# Designing a minibinder for bacterial 3-deoxy-8-phosphooctulonate synthase

Target sequence: MKPWRKTGAVINVKKPQFVSPGQMGNIVDKFKEGGNEKVILCDRGANFGYDNLVVDMLGFSIMKKVSGNSPVIFDVTHALQCRDPFGAASGGRRAQVAELARAGMAVGLAGLFIEAHPDPEHAKCDGPSALPLAKLEPFLKQMKAIDDLVKGFEELDTSK

Starting binder: MIVIIIFREKDDSEDAKKLRDEFFEEALKVVRKVEKAYKEGKDATQKLTYDSGKDYLIFTIKIN

Predicted starting complex, target first:
């Protein structure tokens, strides 16, 4: 099968934490020039100091605009991977996954990228930020409820 | 394990709401299947895709 005949495949492009949302426009243009019409952008947080990532909630709409309306998803669990000065206490960081995801969904997203694990306390990597698998269903129900609410809103015309 | 879920772009038509709801329910069935496969020591990689040519919904669970 020739590579160009698969150009309709969905491609997930993660924004590096040192790249601005606006700079993603050039990256998307290169994928579309290569024949990849279905490009998803994924934000996983931006550098903030030495130990942290922060999520620029305004960045989601910027990436959507500069990409010509590409779907934007949010990698919640990787945005929480930065080193906690108090150590990577599994309960504290995992408890923040749902909070952060709800905030992102409230902005209006095409979807989520989540790390989950059956036993995050004993995971070899990404465990401190991974959602317990047993909590995945109730988590997704919360996200679906917010998604339905946001997609039901009328657009507020603030130009006047 | 990586979970990707796409809720589709904004579209508040009745048909779009039905599609999102139906796809979400199928995604939850996949979550339950993955939990069962893990307890049985099996490979639980699953992918659920809907692609109408204009819109798409993706739900992927991959265990590594």
């Amino acid at each position: 099968m020739k590579p160009w005949r698969k150009t309709g495949a969905v491609i997930n492009v993660k924004k590096p934490q040192f790249v601005s949302p606006g700079q993603m426009g050039n990256i998307v243009d290169k994928f579309k020039e290569g024949g990849n019409e279905k490009v998803i952008l994924c934000d996983r947080g931006a550098n903030f100091g030495y130990d942290n990532l922060v999520v620029d909630m305004l960045g989601f709409s910027i990436m959507k605009k500069v990409s010509g309306n590409s779907p934007v998803i949010f990698d919640v669990t990787h945005a929480l991977q930065c080193r906690d000065p108090f150590g990577a206490a599994s309960g504290g960081r995992r408890a923040q996954v749902a909070e952060l995801a709800r905030a992102g969904m409230a902005v209006g997203l095409a979807g989520l990228f989540i790390e989950a694990h059956p036993d995050p306390e004993h995971a070899k990597c990404d465990g401190p930020s991974a959602l317990p698998l047993a909590k995945l269903e109730p988590f997704l129900k919360q996200m679906k409820a917010i998604d339905d609410l946001v997609k039901g809103f009328e657009e507020l015309d603030t130009s006047k | 394990m990586i979970v990707i879920i796409i809720f589709r772009e904004k579209d508040d038509s009745e048909d779009a709401k039905k599609l999102r709801d139906e796809f979400f329910e199928e995604a939850l069935k996949v979550v339950r299947k993955v939990e069962k496969a893990y307890k049985e020591g099996k490979d639980a990689t699953q992918k659920l895709t809907y692609d109408s040519g204009k819109d798409y919904l993706i739900f992927t669970i991959k265990i590594n």

All structures and binding outcomes here are model predictions, not experimental findings.

## The first strand and the helix

Q: Could Ile2Lys/Glu35Val boost the binder's affinity for the target?

A: No, predicted binding stays level, so the starting design remains the baseline. In the binder's first strand, Lys2 still rests against target Phe113 and adds a salt bridge to target Glu115. On the binder's helix, Val35 touches target Leu133 as glutamate did. The new charge pair brings no evident net gain.

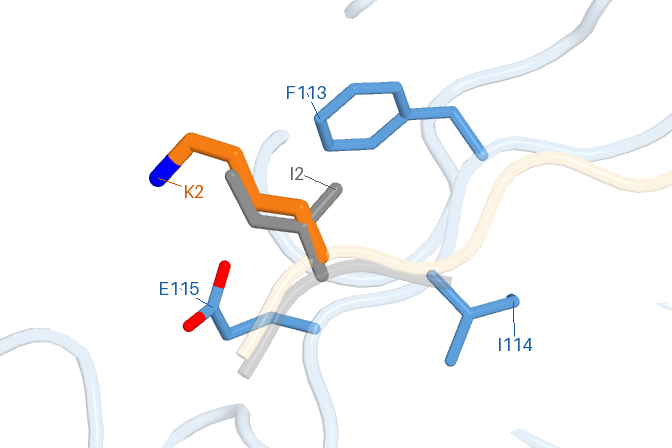
Ile2Lys beside target Phe113, Ile114 and Glu115, with the old side chain gray, the new one orange and target residues blue. In every panel, a dashed line is a polar contact in that particular model; the discussion ignores those that don't recur across predictions.

Q: Does Leu28His/Ile58Leu make this a better binder?

A: No, a worse one, by prediction. Helix residue Leu28 lies against target Glu137, Leu140 and Lys141, and histidine loses the lysine. In the third strand, Leu58 gives up isoleucine's contact with target Val10. A more polar residue and a differently branched one both thin the packing, and either could be responsible.

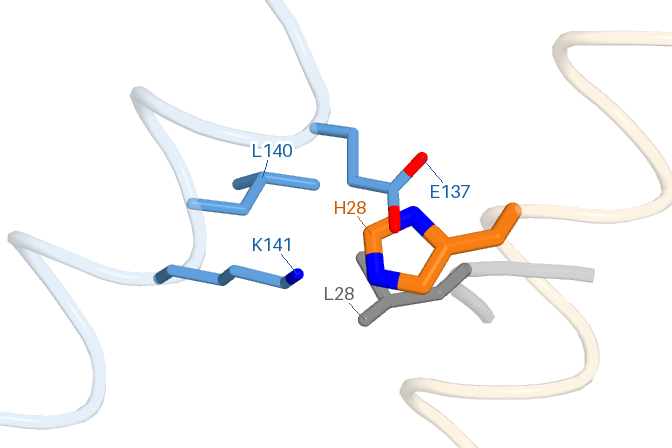
Leu28His with target Glu137, Leu140 and Lys141.

Q: How does the Phe24Leu/Asp51Phe design compare with the baseline in affinity?

A: It falls short in the model. The helix's Phe24 spans target Leu140, Lys141 and Lys144, whereas the smaller leucine reaches only Leu140. In the second strand, Phe51 trades aspartate's salt bridge with target Lys38 for a glancing touch on target Arg5 and Thr7. Both losses plausibly matter.

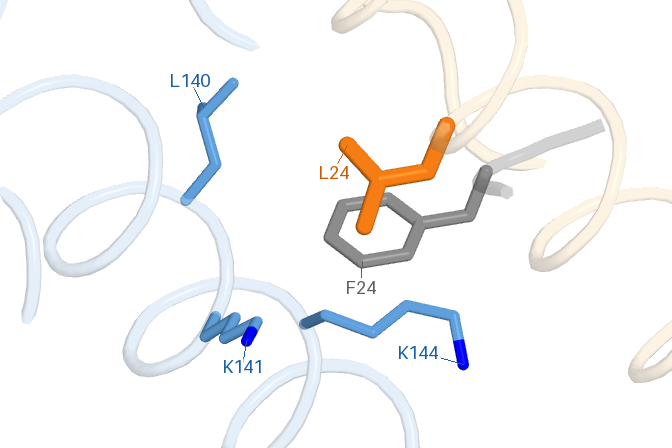
Phe24Leu with target Leu140, Lys141 and Lys144.

Q: Would the binder bind better or worse after Asp12Leu/Asp21Glu?

A: Neither, it is expected to be similar. Loop residue Asp12 only grazes target Lys151, and leucine finds no lasting partner. On the helix, Glu21 keeps both the salt bridge to target Lys144 and the like-charged neighbor, target Asp148, so the longer acid changes little.

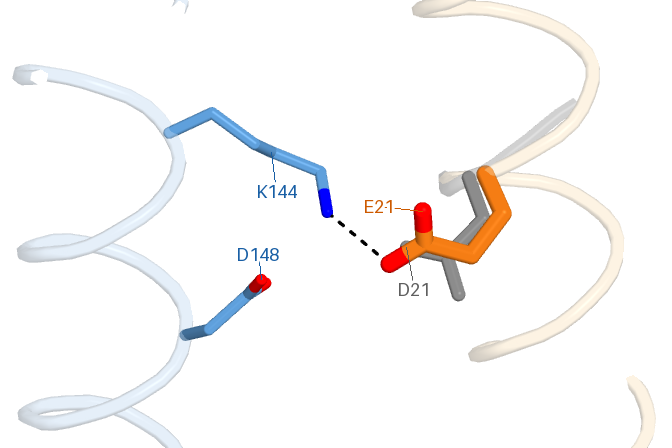
Asp21Glu with target Lys144 and Asp148.

Q: Would Arg20Ile/Tyr56Phe be a step backward?

A: No, the prediction is more like standing still. Helix residue Arg20 touches target Lys151 despite their shared positive charge; isoleucine drops both contact and repulsion, merely brushing target Lys144. In the third strand, Phe56 keeps tyrosine's contacts with target Val10, Lys38 and Ile40, suggesting that the ring suffices here.

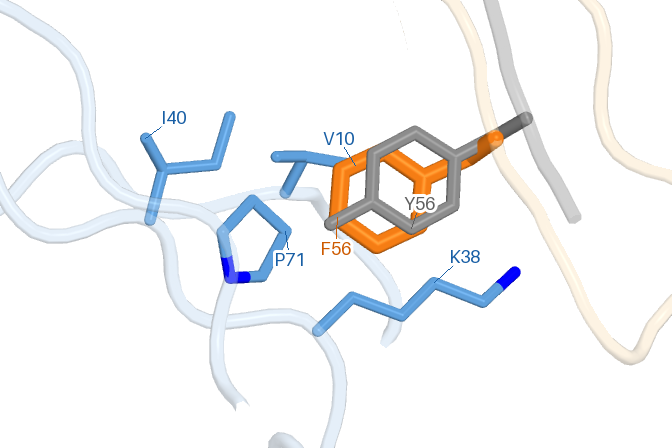
Tyr56Phe with target Val10, Lys38, Ile40 and Pro71.

## The paired strand and its surroundings

Q: Could Val3Phe/Arg8Trp boost affinity?

A: No, computed binding stays level, although the binder shifts position. Val3 pairs its backbone with target Ile114 and touches target Leu136; phenylalanine instead meets target Phe113 and Glu115. In the following loop, Trp8 retains arginine's backbone hydrogen bond to target Lys151, packs against target Met105 and Asp147, and hydrogen-bonds to Asp147 and the backbone of target Ala110. Gains and losses may cancel.

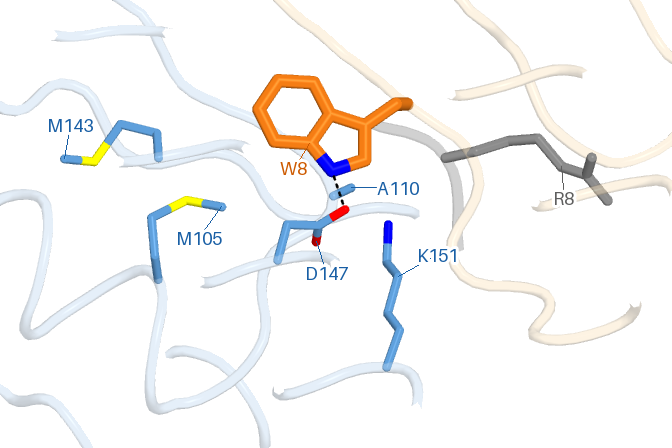
Arg8Trp with target Met105, Ala110, Met143, Asp147 and Lys151.

Q: Does Ile4Glu/Arg20Tyr make this a better binder?

A: No, it is predicted to be no different. In the first strand, Glu4 touches target Phe113 as isoleucine did. Tyr20 leaves target Lys151 to lean on target Lys144 and hydrogen-bond to target Asp147. With arginine, isoleucine and tyrosine all appearing in comparable designs, position 20 seems permissive.

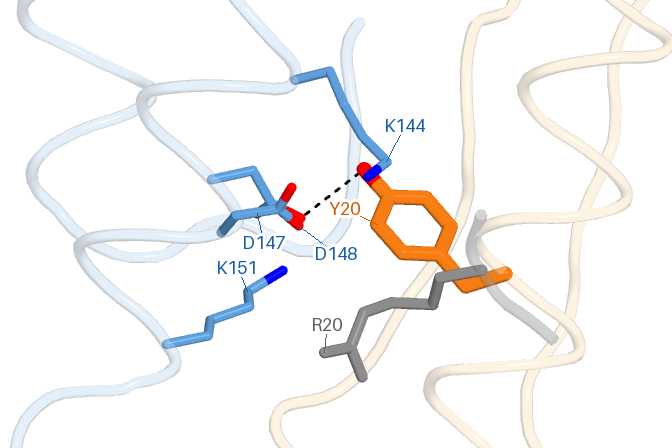
Arg20Tyr with target Lys144, Asp147, Asp148 and Lys151.

Q: How does Ile6Met/Tyr38Val compare with the baseline?

A: It outperforms it in predicted affinity and becomes the new baseline. At the end of the first strand, Met6 keeps isoleucine's contact with target Ile40 and also reaches target Pro71. On the helix, Val38 holds on to target Pro118 and adds target Leu133. Binder Val3 and Phe7 also gain contacts along target Gly111, Leu112 and Ile114. Flexible methionine and compact valine may let the strand settle more snugly, though their shares cannot be separated.

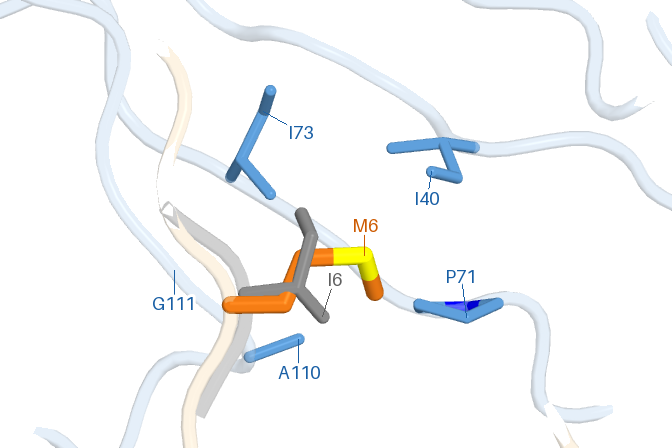
Ile6Met with target Ile40, Pro71, Ile73, Ala110 and Gly111.

## Where helix meets helix

Q: Would binding be better or worse after Val31Ile/Arg32His?

A: Neither, it is modelled as similar. Ile31 keeps valine's contact with target Leu136 and adds target Glu137. His32 replaces arginine's salt bridge to Glu137 with a hydrogen bond and removes a positive charge near target Lys141. That may be an even exchange.

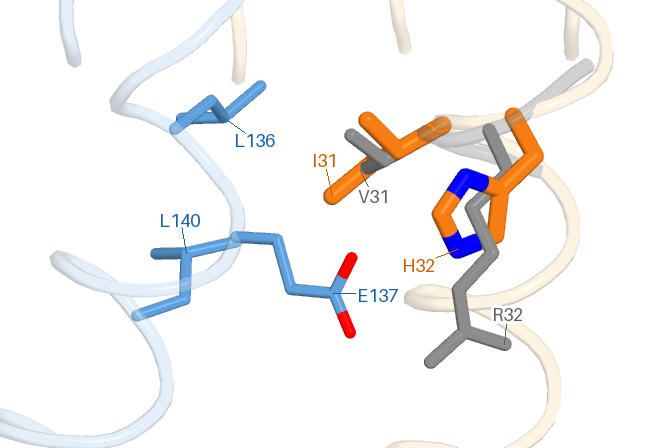
Val31Ile/Arg32His with target Leu136, Glu137 and Leu140.

Q: Would Val31Met/Arg32Tyr be a step backward?

A: Yes, predicted binding worsens. Met31 extends beyond target Leu136 to Glu137 and Leu140, but Tyr32 loses the salt bridge and makes no stable contact. Arginine and histidine both offer target Glu137 a polar partner, so its absence is a plausible cause, although methionine's bulk could also contribute.

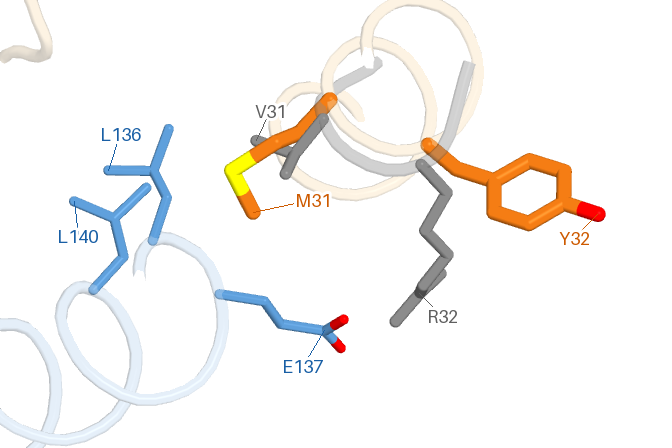
Val31Met/Arg32Tyr with target Leu136, Glu137 and Leu140.

## The loops and the sheet

Q: Could Ile2Lys/Arg8Gly boost affinity?

A: Yes, the model expects stronger binding, and both mutations join the baseline. Lys2 preserves the contact with target Phe113, this time without a salt bridge. By now Arg8 pairs with target Asp148 and has side-chain contacts with target Lys151. Glycine sacrifices these, keeps the backbone bond to Lys151 and gains one to target Ala110. Since Ile2Lys appeared earlier without benefit, glycine's backbone freedom is an appealing but unproven explanation. Trp8 also bonded to Ala110, so that bond alone guarantees nothing.

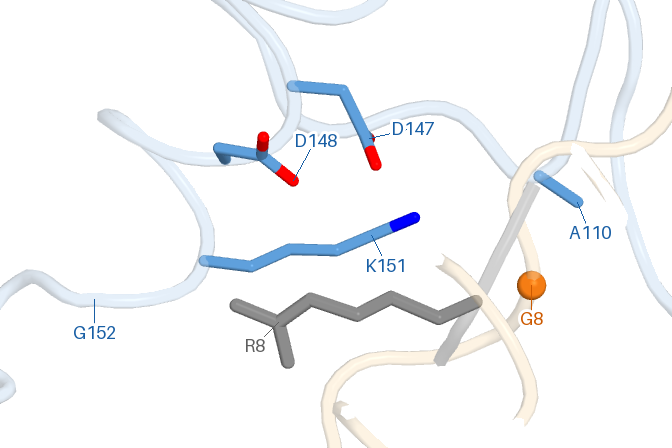
Arg8Gly with target Ala110, Asp147, Asp148, Lys151 and Gly152.

Q: Does Gln46Ala/Thr49Glu make this a better binder?

A: No, its predicted binding is no different. Both positions lie in the second strand, and neither original residue holds the target steadily. Ala46 stays clear, while Glu49 only skims target Thr7 and Val10, so little changes at the interface.

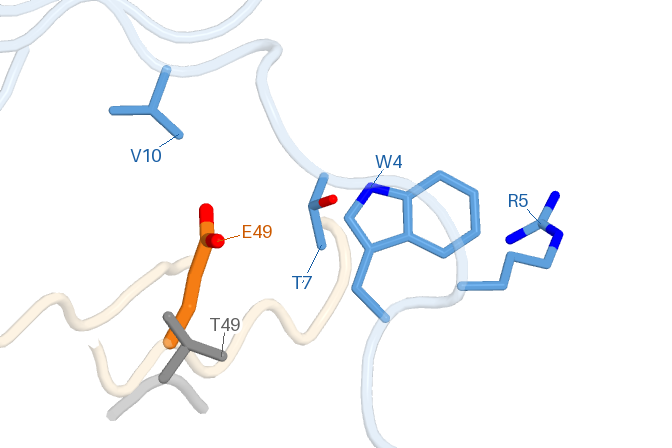
Thr49Glu with target Trp4, Arg5, Thr7 and Val10.

Q: How does Ile4Met/Ser52Asp compare with the baseline?

A: It comes out ahead in computed affinity and is carried forward. Met4 reaches target Ile73 as well as Phe113, a hydrophobic contact that neither isoleucine nor glutamate made. In a binder loop, Asp52 lightly touches target Arg5, where serine had no partner. Binder Glu26 and Thr49 also pick up target Trp4 and Thr7, respectively. Extra packing and a favorable nearby charge could both help.

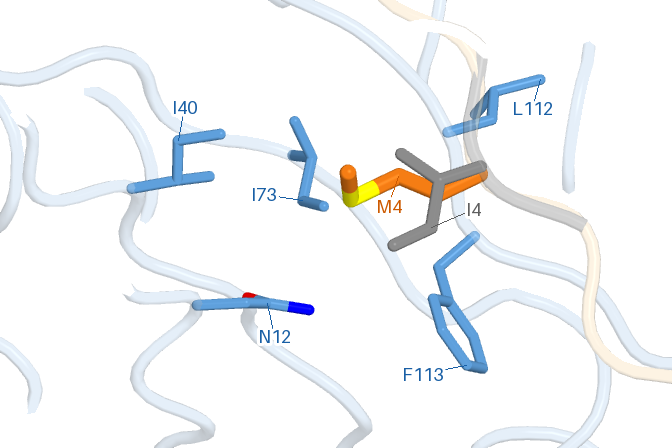
Ile4Met with target Asn12, Ile40, Ile73, Leu112 and Phe113.

Q: Would binding be better or worse after Gly8Ala/Glu26Val?

A: Worse, according to the prediction. Ala8 retains the backbone bond to target Lys151 but loses the one to target Ala110, and neighboring binder Phe7 slips off target Leu112. On the helix, Val26 loses glutamate's contact with target Trp4. A methyl group may restrict the loop's shape, but the helix mutation could share the blame.

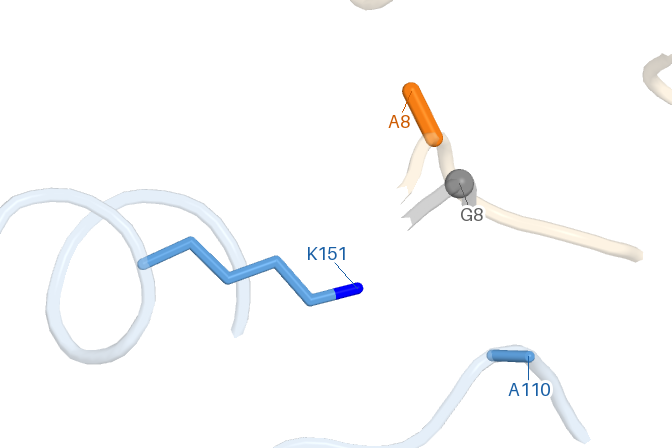
Gly8Ala with target Ala110 and Lys151.

Q: Would Glu9Asp/Lys10Glu be a step backward?

A: No, predicted binding holds steady. In the same loop, Asp9 preserves the salt bridge to target Lys64. Lys10 pairs with target Glu155, hydrogen-bonds to the backbone of target Phe153 and touches target Lys151; glutamate merely brushes Lys151. The contacts do not explain why these losses are tolerated.

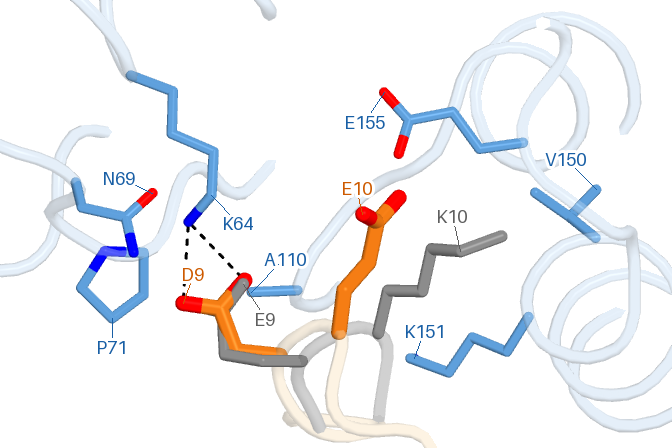
Glu9Asp/Lys10Glu with target Lys64, Asn69, Pro71, Ala110, Val150, Lys151 and Glu155.

Q: Could Ile5Val/Leu48Asp boost affinity?

A: No, it is predicted to reduce binding. In the first strand, Val5 keeps isoleucine's backbone bond to target Leu112 and its contact with target Leu140. In the second, Asp48 exchanges leucine's packing against target Trp4 for a salt bridge to target Lys6. The charge pair may be poor compensation for uncovering an aromatic ring, though valine's smaller size may also cost something.

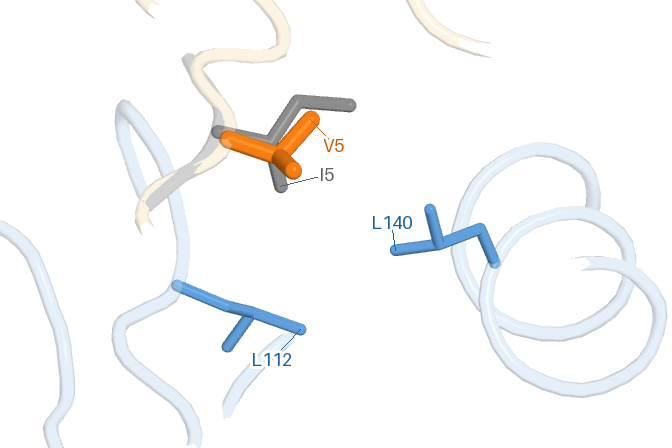
Ile5Val with target Leu112 and Leu140.

Q: Does Phe7Val/Tyr56Phe make this a better binder?

A: No, the model makes it a worse one. Just past the first strand, Phe7 nestles among target Met105, Gly111, Leu112, Met143, Lys144 and Asp147. Valine keeps the backbone bond to target Ala110 but packs only against Ala110 and Asp147. Tyr56Phe was tolerated earlier, which points toward an underfilled pocket, although Phe56 this time loses target Lys38 and Ile40 and keeps only Val10.

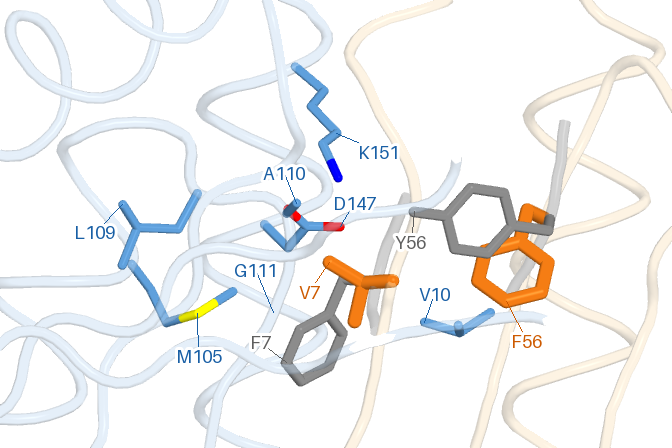
Phe7Val/Tyr56Phe with target Val10, Met105, Leu109, Ala110, Gly111, Asp147 and Lys151.

## The whole interface

The best design carries Ile2Lys/Ile4Met/Ile6Met/Arg8Gly/Tyr38Val/Ser52Asp. It is predicted to bind far better than the starting design, with a confidently modelled interface.

Final binder: MKVMIMFGEKDDSEDAKKLRDEFFEEALKVVRKVEKAVKEGKDATQKLTYDDGKDYLIFTIKIN

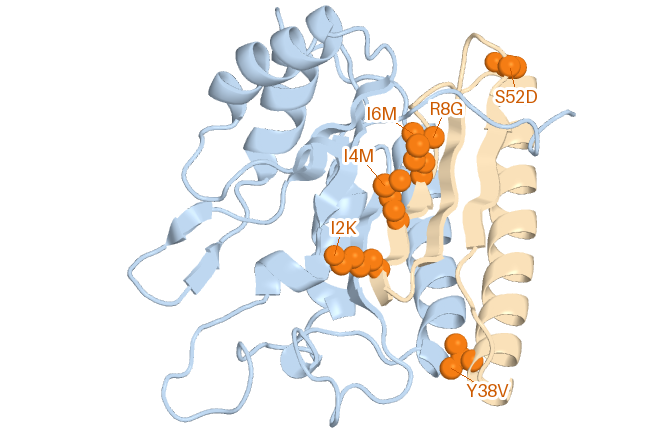
The final complex, with the target pale blue, the binder pale orange and side chains that differ from the start as orange spheres.

The predictions favor a binder whose first strand and loop pair with the target's backbone: binder positions 1, 3, 5, 7 and 8 meet target Ala116, Ile114, Leu112 and Ala110. Along this stretch they favor flexible hydrophobic side chains at 4 and 6, reaching target Ile73, Phe113 and Pro71, a large aromatic at 7, and glycine at 8.

On the binder's helix, they favor Phe24 and Leu28 over target Leu140 and Lys141, a modest hydrophobic residue at 31, a polar partner for target Glu137 at 32, and a compact residue at 38. Elsewhere, the best design keeps binder Leu48 against target Trp4, Tyr56 and Ile58 against target Val10, and acids at 9, 21 and 51 facing target Lys64, Lys144 and Lys38. Binder positions 10, 12, 20 and 46 appear forgiving.

Because the mutations came in pairs, these preferences are inferences. The predictions argue against shrinking the aromatic anchors, stiffening the loop at position 8, leaving target Glu137 without a partner, or trading hydrophobic packing for a new salt bridge.